Shaping a nanobody against NADPH-dependent FMN reductase

This site on NADPH-dependent FMN reductase poses a problem of mixed chemistry. An arginine lies next to an aspartate, so a charge that attracts one risks repelling the other. Nearby, a polar histidine sits among alanines, prolines and leucines. A binder must cover that nonpolar surface while finding partners for the polar groups it buries.

Target sequence: MASVLTVWGSPSAASRTGVVARHVAARLRADGHDLSTLAVRDLPAEALLHADFADPHLRAAVAAVADADALVIASPVYKAAYSGVLKTFLDVLPQFALRGKEILPVLTGGTPAHVLALDYALRPVLTSLGADHVAQGWFVHERFVNPTGEEIEPEGAAPLNELVDSFSARLRRSTPPSASATPPLTAGAAAA

Starting nanobody sequence: QVQLQESGGGLVQPGGSLRLSCAASGSISSFRGRGWYRQAPGKQRELVAAIYRQGFTFYADSVKGRFTISRDNAKNTVYLQMNSLKPEDTAVYYCTAITRDSPVEYWGQGTQVTVSS

In silico complex, binder last:
Amino acid sequence: MASVLTVWGSPSAASRTGVVARHVAARLRADGHDLSTLAVRDLPAEALLHADFADPHLRAAVAAVADADALVIASPVYKAAYSGVLKTFLDVLPQFALRGKEILPVLTGGTPAHVLALDYALRPVLTSLGADHVAQGWFVHERFVNPTGEEIEPEGAAPLNELVDSFSARLRRSTPPSASATPPLTAGAAAA
Amino acid sequence: QVQLQESGGGLVQPGGSLRLSCAASGSISSFRGRGWYRQAPGKQRELVAAIYRQGFTFYADSVKGRFTISRDNAKNTVYLQMNSLKPEDTAVYYCTAITRDSPVEYWGQGTQVTVSS
């Protein structure tokens, strides 16, 4: 079980990115992880725009990143990149904020430029924040996403689900056991 | 034009519980987050708990595990359940709201919480 923070950078509450982000979160939650969702659009826009590090709500969101074992980072593809909304939040994270975290990037859109957005725009920013465990990630084409029905068509969902399941398995291997847990050779030792 | 009204403060013994309520007027669709700050005598105000539109919750380290924020959107109301109260929790508690359409965080008038033997 790991604590997973979903960070999604859509400027709209009713977005295909939101549908995909909730799908991923629901699948990870069903697999036993502890999920929380941070929509960047819910943070104070003036504080984001001005990078006001003292703003209590930005500090709360930054603390949530610090406390999470893993992040799911979800964004629409805009102009061959992730959204400016997401970038305003990434800009207020401290140096090395993503060190030691498992990261799953997920993008949505209707553009062939998705390779540019994921590998050339988003991944370098995550690396600059210290991320060293960034999953391959996935682009979900908008034609597979029905925002009214809150669903992803099976053709679009299947490859996403495989990546999500692989990510979940990695979280289980990389998440430290609780402080009371011991290796099987010492579990139930005569100290009980 | 958001108006916030707190209730539920009072005097309680250490180890006791209180539940604060904050009713809001105005358009619920514009809210991005609701929060509780506190200010003890001689201290700076601090954000104690917040709940955001998409369900993310925040708690200050000093209250984690003891305080729970919740909301009832039908009543446009947020709650702060405060358990295992300590003298250090004595403060004026203010509910707040942030919206998408204004840079100003809105504040209630505050309610006193006193934890004393």

All structures and effects on binding here are computed, not measured. Numbering is sequential along each chain, with no antibody scheme. Each candidate is made from the parent, meaning the best design so far.

1. Is this binder improved by Y52N+R53Y? It appears not; predicted binding worsens sharply. In the parent's CDR2, Y52 lies against target H57 and hydrogen-bonds to it, while R53 sits near the like charge of target R41. The candidate cannot be placed reliably. Losing the ring at 52 may outweigh any relief from repulsion, though the two mutations cannot be separated.

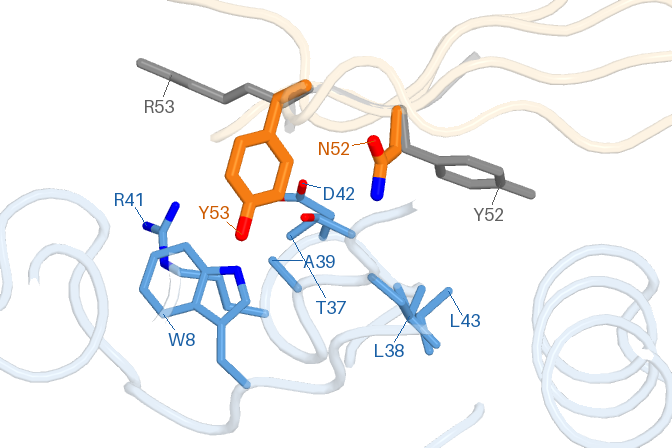
Y52N+R53Y near target A39, R41 and D42, with old side chains gray, new ones orange and target residues blue. These views use one predicted model apiece and draw its polar contacts as dashes; a bond that most other predictions lack is treated as absent in the text.

2. Does Y52F+R100M help, hurt, or make no difference? It hurts badly in the prediction, leaving no dependable binding mode. Phenylalanine keeps the ring but lacks the hydroxyl for bonding to target H57, and methionine removes a CDR3 charge near target R41. Either polar group could matter.

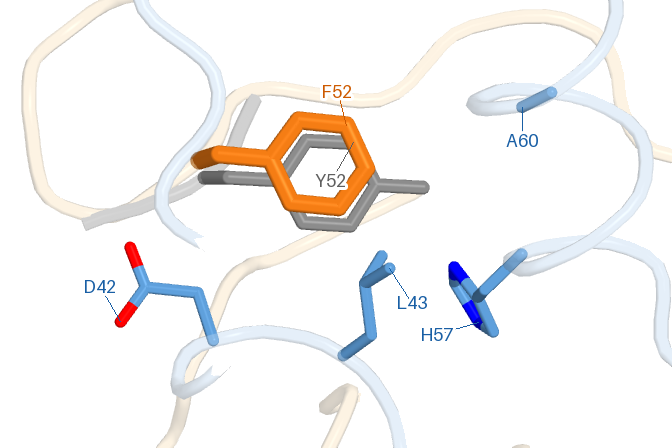
Y52F beside target L43, H57 and A60.

3. What's the verdict on R32Y+I98V? Unfavourable, with much weaker predicted binding. The parent's R32, in CDR1, rests against target R41 and D42, while its I98, in CDR3, meets target P44 and H57. The new arrangement is uncertain, but a rigid ring and a shorter branch may fit these surfaces poorly.

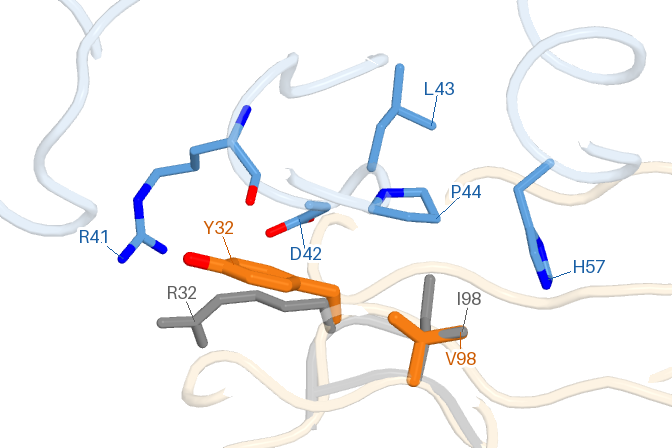
R32Y+I98V with target R41, D42, P44 and H57.

4. Is the binder improved by F58Y+P103D? It appears so: predicted binding strengthens. In CDR3, P103 only leaned on target E46, whereas aspartate contacts target P44 and A45 and hydrogen-bonds to the backbone of A45 and E46. A carboxylate suits the exposed amides at the start of a helix, which may explain the gain. However, CDR2 position 58 also changes, keeping its contact with target A60, and neighbouring CDR2 contacts rearrange. Both mutations are carried forward.

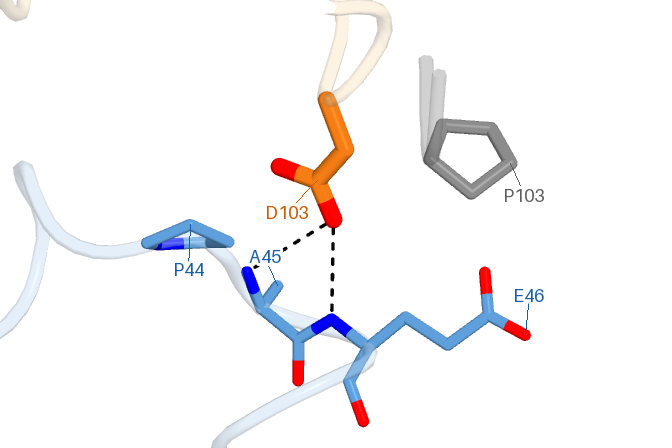
P103D beside target P44, A45 and E46.

5. How does Y52D+D103R rate: helpful, harmful or neutral? Very harmful, by prediction, and no trustworthy complex emerges. Aspartate at binder position 52 cannot supply a ring against target H57. Arginine at 103 cannot accept hydrogen bonds from the target backbone as aspartate does, so two attachment points are probably disturbed together.

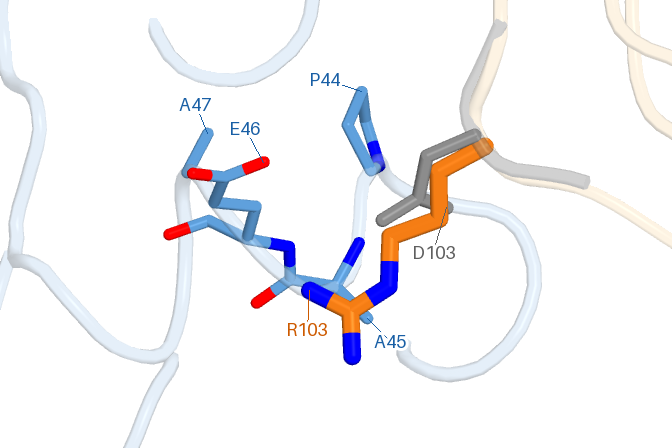
D103R with target P44 through A47.

6. What's the verdict on R53A+I98L? Favourable: modelled binding improves. Alanine at binder position 53 gives up a salt bridge to target D42, now only grazing it, but escapes the like charge of target R41. The binder's R100 takes up a bridge to D42, itself close to R41. Meanwhile, L98 reaches target P44 and H57, where this parent's isoleucine meets only H57. Less crowded charge, a better nonpolar fit or both may contribute. This candidate becomes the parent.

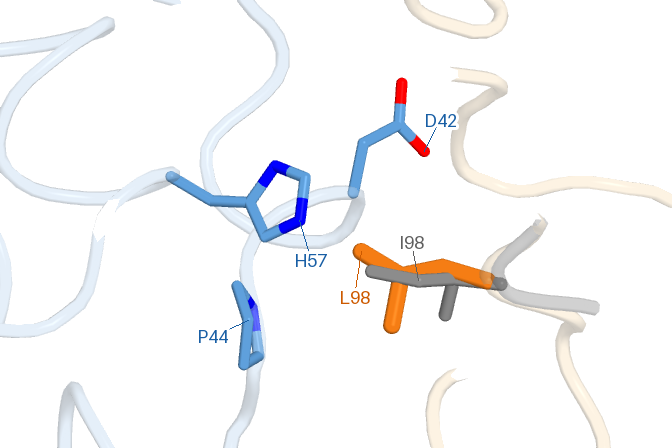
I98L among target D42, P44 and H57.

7. Is the binder improved by A53S+F56Y? It appears not; predicted binding is about the same. S53 adds hydrogen bonds to target D42. In CDR2, F56 covers target L38, A60, A61 and A64; tyrosine keeps L38 and A64 and bonds to the backbone of A60. The new bonds may merely repay the cost of taking polar groups out of water. Neither mutation is kept.

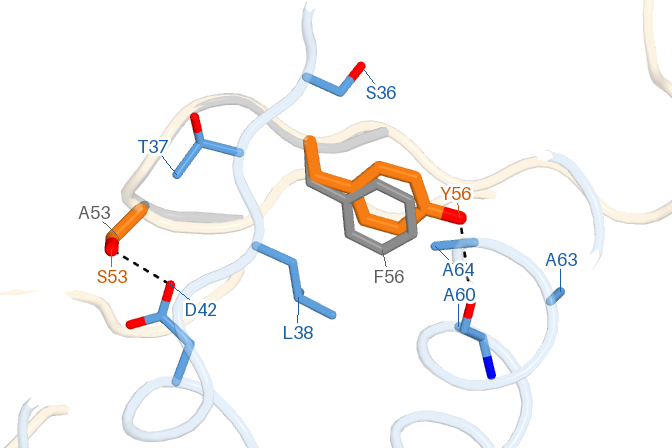
A53S+F56Y with target L38, D42, A60 and A64.

8. Does Q54W+R100V help, hurt, or leave things level? It hurts predicted binding. Tryptophan in CDR2 retains glutamine's contacts with target W8 and T37 and adds R22 and A39. Valine at binder position 100 loses the salt bridge to target D42 and finds no lasting partner. The extra contact surface seems not to make up for the lost ion pair.

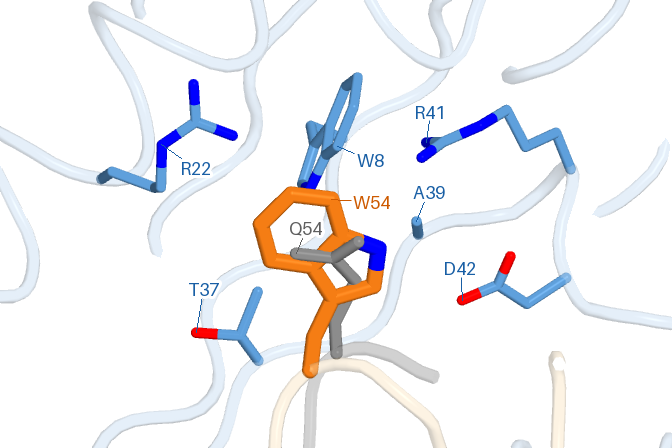
Q54W among target W8, R22, T37 and A39.

9. What's the verdict on Y52I+R100K? Unfavourable, with far weaker computed binding. Lysine preserves the bridge to target D42. Isoleucine touches target H57, A60 and A61 but offers H57 no hydrogen bond. The nanobody also shifts, and its framework Y37 leaves target P56. Suspicion falls mainly on the missing tyrosine, although lysine may not fully replace arginine.

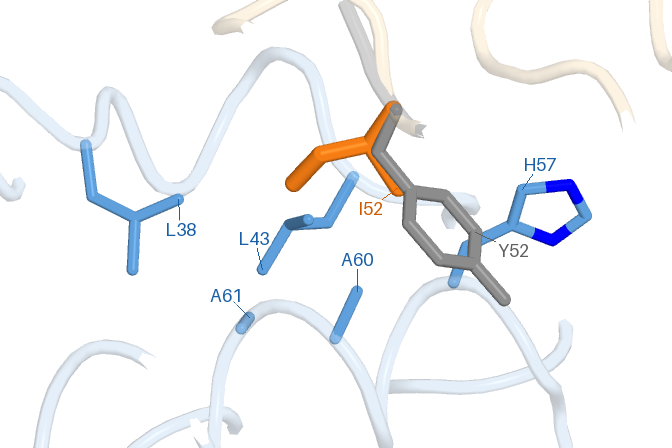
Y52I beside target H57, A60 and A61.

10. Is the binder improved by F56Y+L98Y? It appears not; binding is expected to be much worse. Y98 still meets target P44 and H57, and Y56 keeps most of phenylalanine's partners, so the direct contacts explain little. However, the binder's D103 loses its hold on target P44 and the A45 backbone. Since candidate 7 tolerates F56Y, the bulkier ring at 98 may be displacing CDR3.

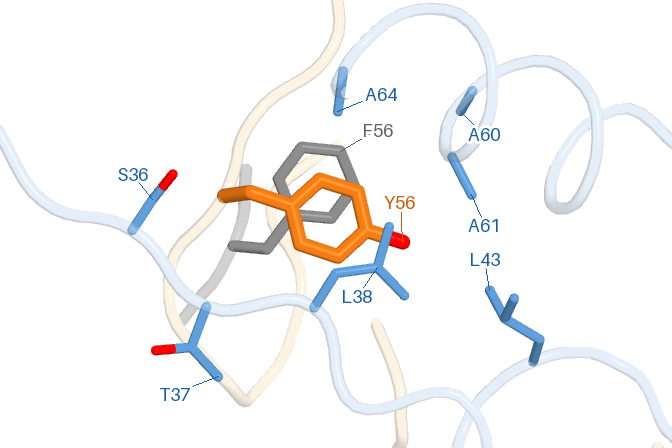
F56Y near target L38, A60, A61 and A64.

11. How does Y52N+D103S rate: helpful, harmful or neutral? Severely harmful in the model, which finds no convincing placement. Both replacements are polar, but asparagine lacks the ring that covers target H57, and serine lacks aspartate's reach and charge at the backbone of target A45 and E46. Polarity alone appears insufficient.

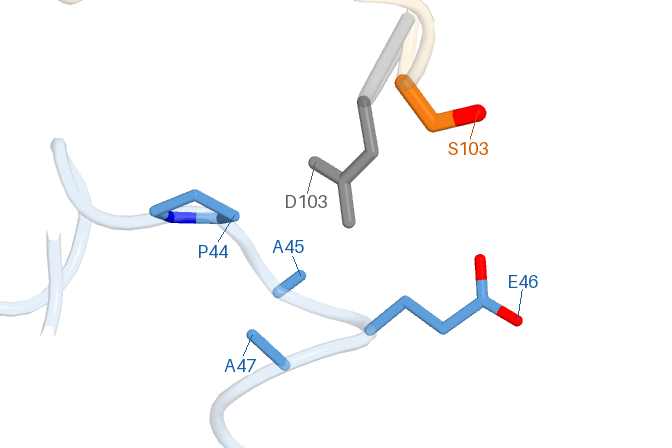
D103S beside target P44, A45 and E46.

12. What's the verdict on R100L+D103I? Unfavourable: predicted binding falls steeply. L100 loses the bridge to target D42 and makes no stable contact. I103 just brushes target E46, without the backbone hydrogen bonds. The parent's like-charge pairings with target R41 and E46 disappear, but they seem a small price for the polar bonds that came with them.

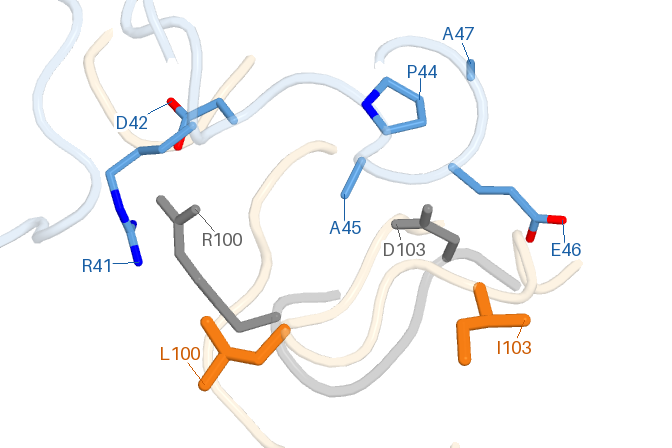
R100L+D103I with target R41, D42, A45 and E46.

13. Is the binder improved by F56L+R100M? It appears not; modelled binding worsens greatly. Leucine offers a smaller nonpolar group to the patch around target L38 and A64, while methionine cannot form a salt bridge with target D42. The complex is too uncertain to read, but candidates 8 and 12 make the lost charge a plausible cause.

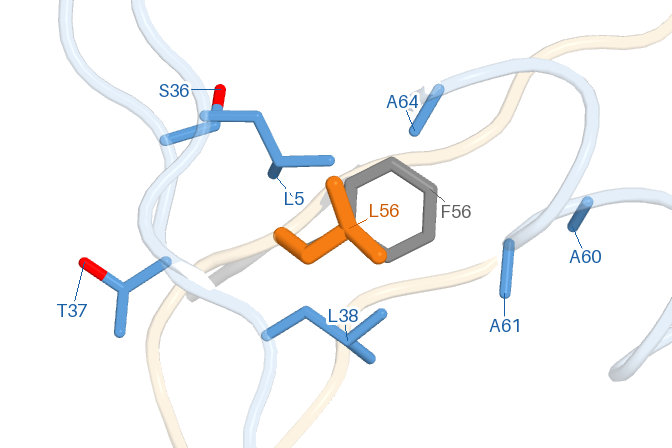
F56L near target L38, A60, A61 and A64.

14. Does D103L+E105D help, hurt, or change nothing? It hurts heavily in the prediction. Neither new CDR3 residue stays in touch with the target. Leucine forfeits the backbone bonds to target A45 and E46, and D105 loses glutamate's contact and hydrogen bond with target H57. Aspartate keeps the charge at 105 but is one carbon shorter, so reach may matter there.

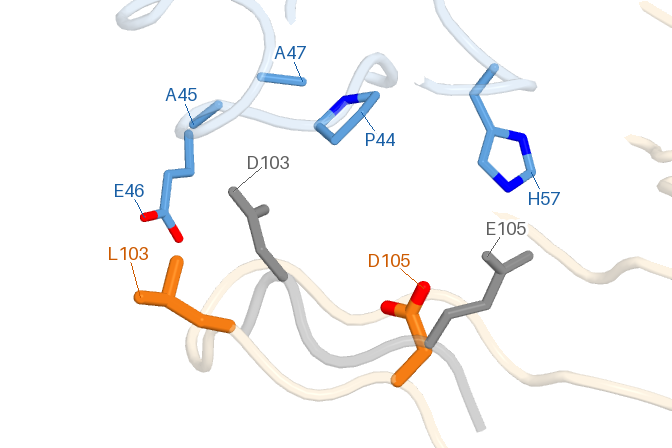
D103L+E105D with target A45, E46 and H57.

15. What's the verdict on F56H+D103V? Unfavourable, with far weaker binding expected. The nanobody moves, neither new residue holds a consistent contact, and its R100 parts from target D42. Each mutation plausibly mismatches its old site: polar histidine for the nonpolar patch at target L38, and nonpolar valine for the backbone amides of target A45 and E46.

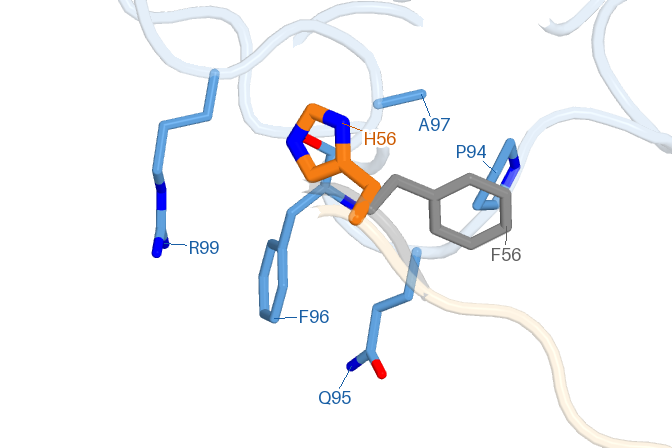
F56H with target P94, Q95, F96, A97 and R99.

16. Is the binder improved by Q54S+F56L? It appears so: computed binding is stronger. Serine gives up target W8, stays against T37, and gains hydrogen bonds to the T37 backbone and, through its own backbone, to target D42. Leucine keeps target L38 and A64 while releasing A60 and A61, and framework L47 gains contact with target H57. Smaller side chains may let CDR2 settle more closely. Leucine's acceptance here also points toward R100M as the trouble in candidate 13. Both mutations pass to the new parent.

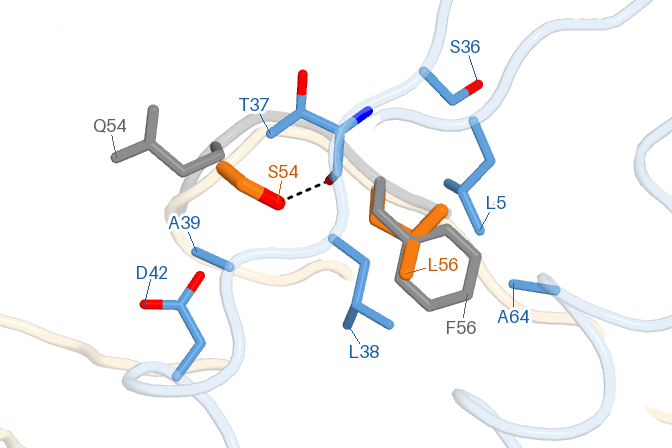
Q54S+F56L with target T37, L38, D42 and A64.

17. How does L56G+D103T rate: helpful, harmful or neutral? Strongly harmful, by prediction, with no credible bound arrangement. Glycine leaves no side chain to cover target L38 and A64. Threonine can hydrogen-bond, but is probably a poor substitute for a carboxylate at the backbone of target A45 and E46. The parent stands.

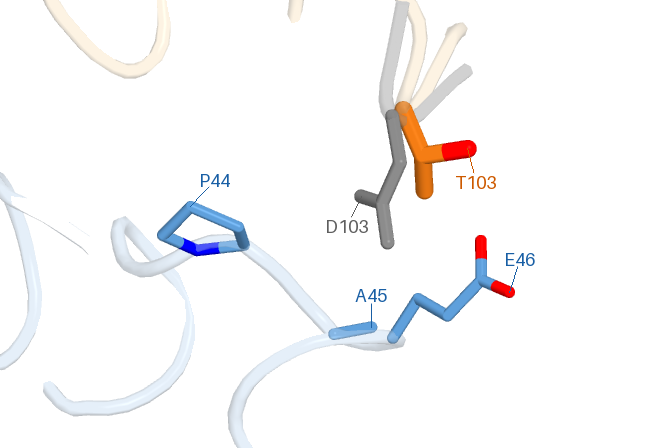
D103T beside target P44, A45 and E46.

The best design is candidate 16, which carries R53A+Q54S+F56L+F58Y+I98L+P103D and is predicted to bind far better than the starting nanobody.

Final sequence: QVQLQESGGGLVQPGGSLRLSCAASGSISSFRGRGWYRQAPGKQRELVAAIYASGLTYYADSVKGRFTISRDNAKNTVYLQMNSLKPEDTAVYYCTALTRDSDVEYWGQGTQVTVSS

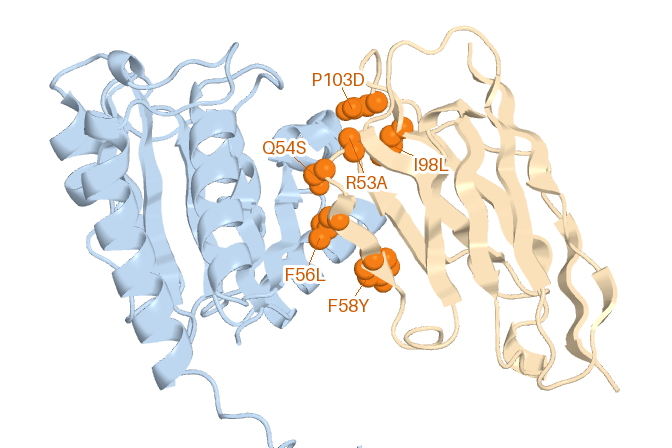
The final complex, with the target pale blue, the binder pale orange and side chains that differ from the start as orange spheres.

What does this target want from a binder? Because the mutations come in pairs, preferences at single positions are inferences. The predictions favour surrounding target H57 with hydrogen-bond partners, here the binder's Y37, Y52 and E105. They also favour aspartate at binder position 103 for the backbone of target A45 and E46, and arginine at 100 for target D42, even though each sits near a like charge.

Around these anchors, the predictions favour modest size: leucine at 98 against target P44 and H57, leucine at 56 against target L38 and A64, and small residues at 53 and 54, whose backbones bond to target D42. The binder's R32, L47, Y58 and K64 complete the interface at target D42, P56, A60 and D67, respectively.

Above all, the predictions argue against replacing the binder's Y52 or D103, since every candidate that does so fares far worse. They also discourage removing the charge at 100 and, on thinner evidence, shortening 105, putting a ring at 98, or using histidine or glycine at 56.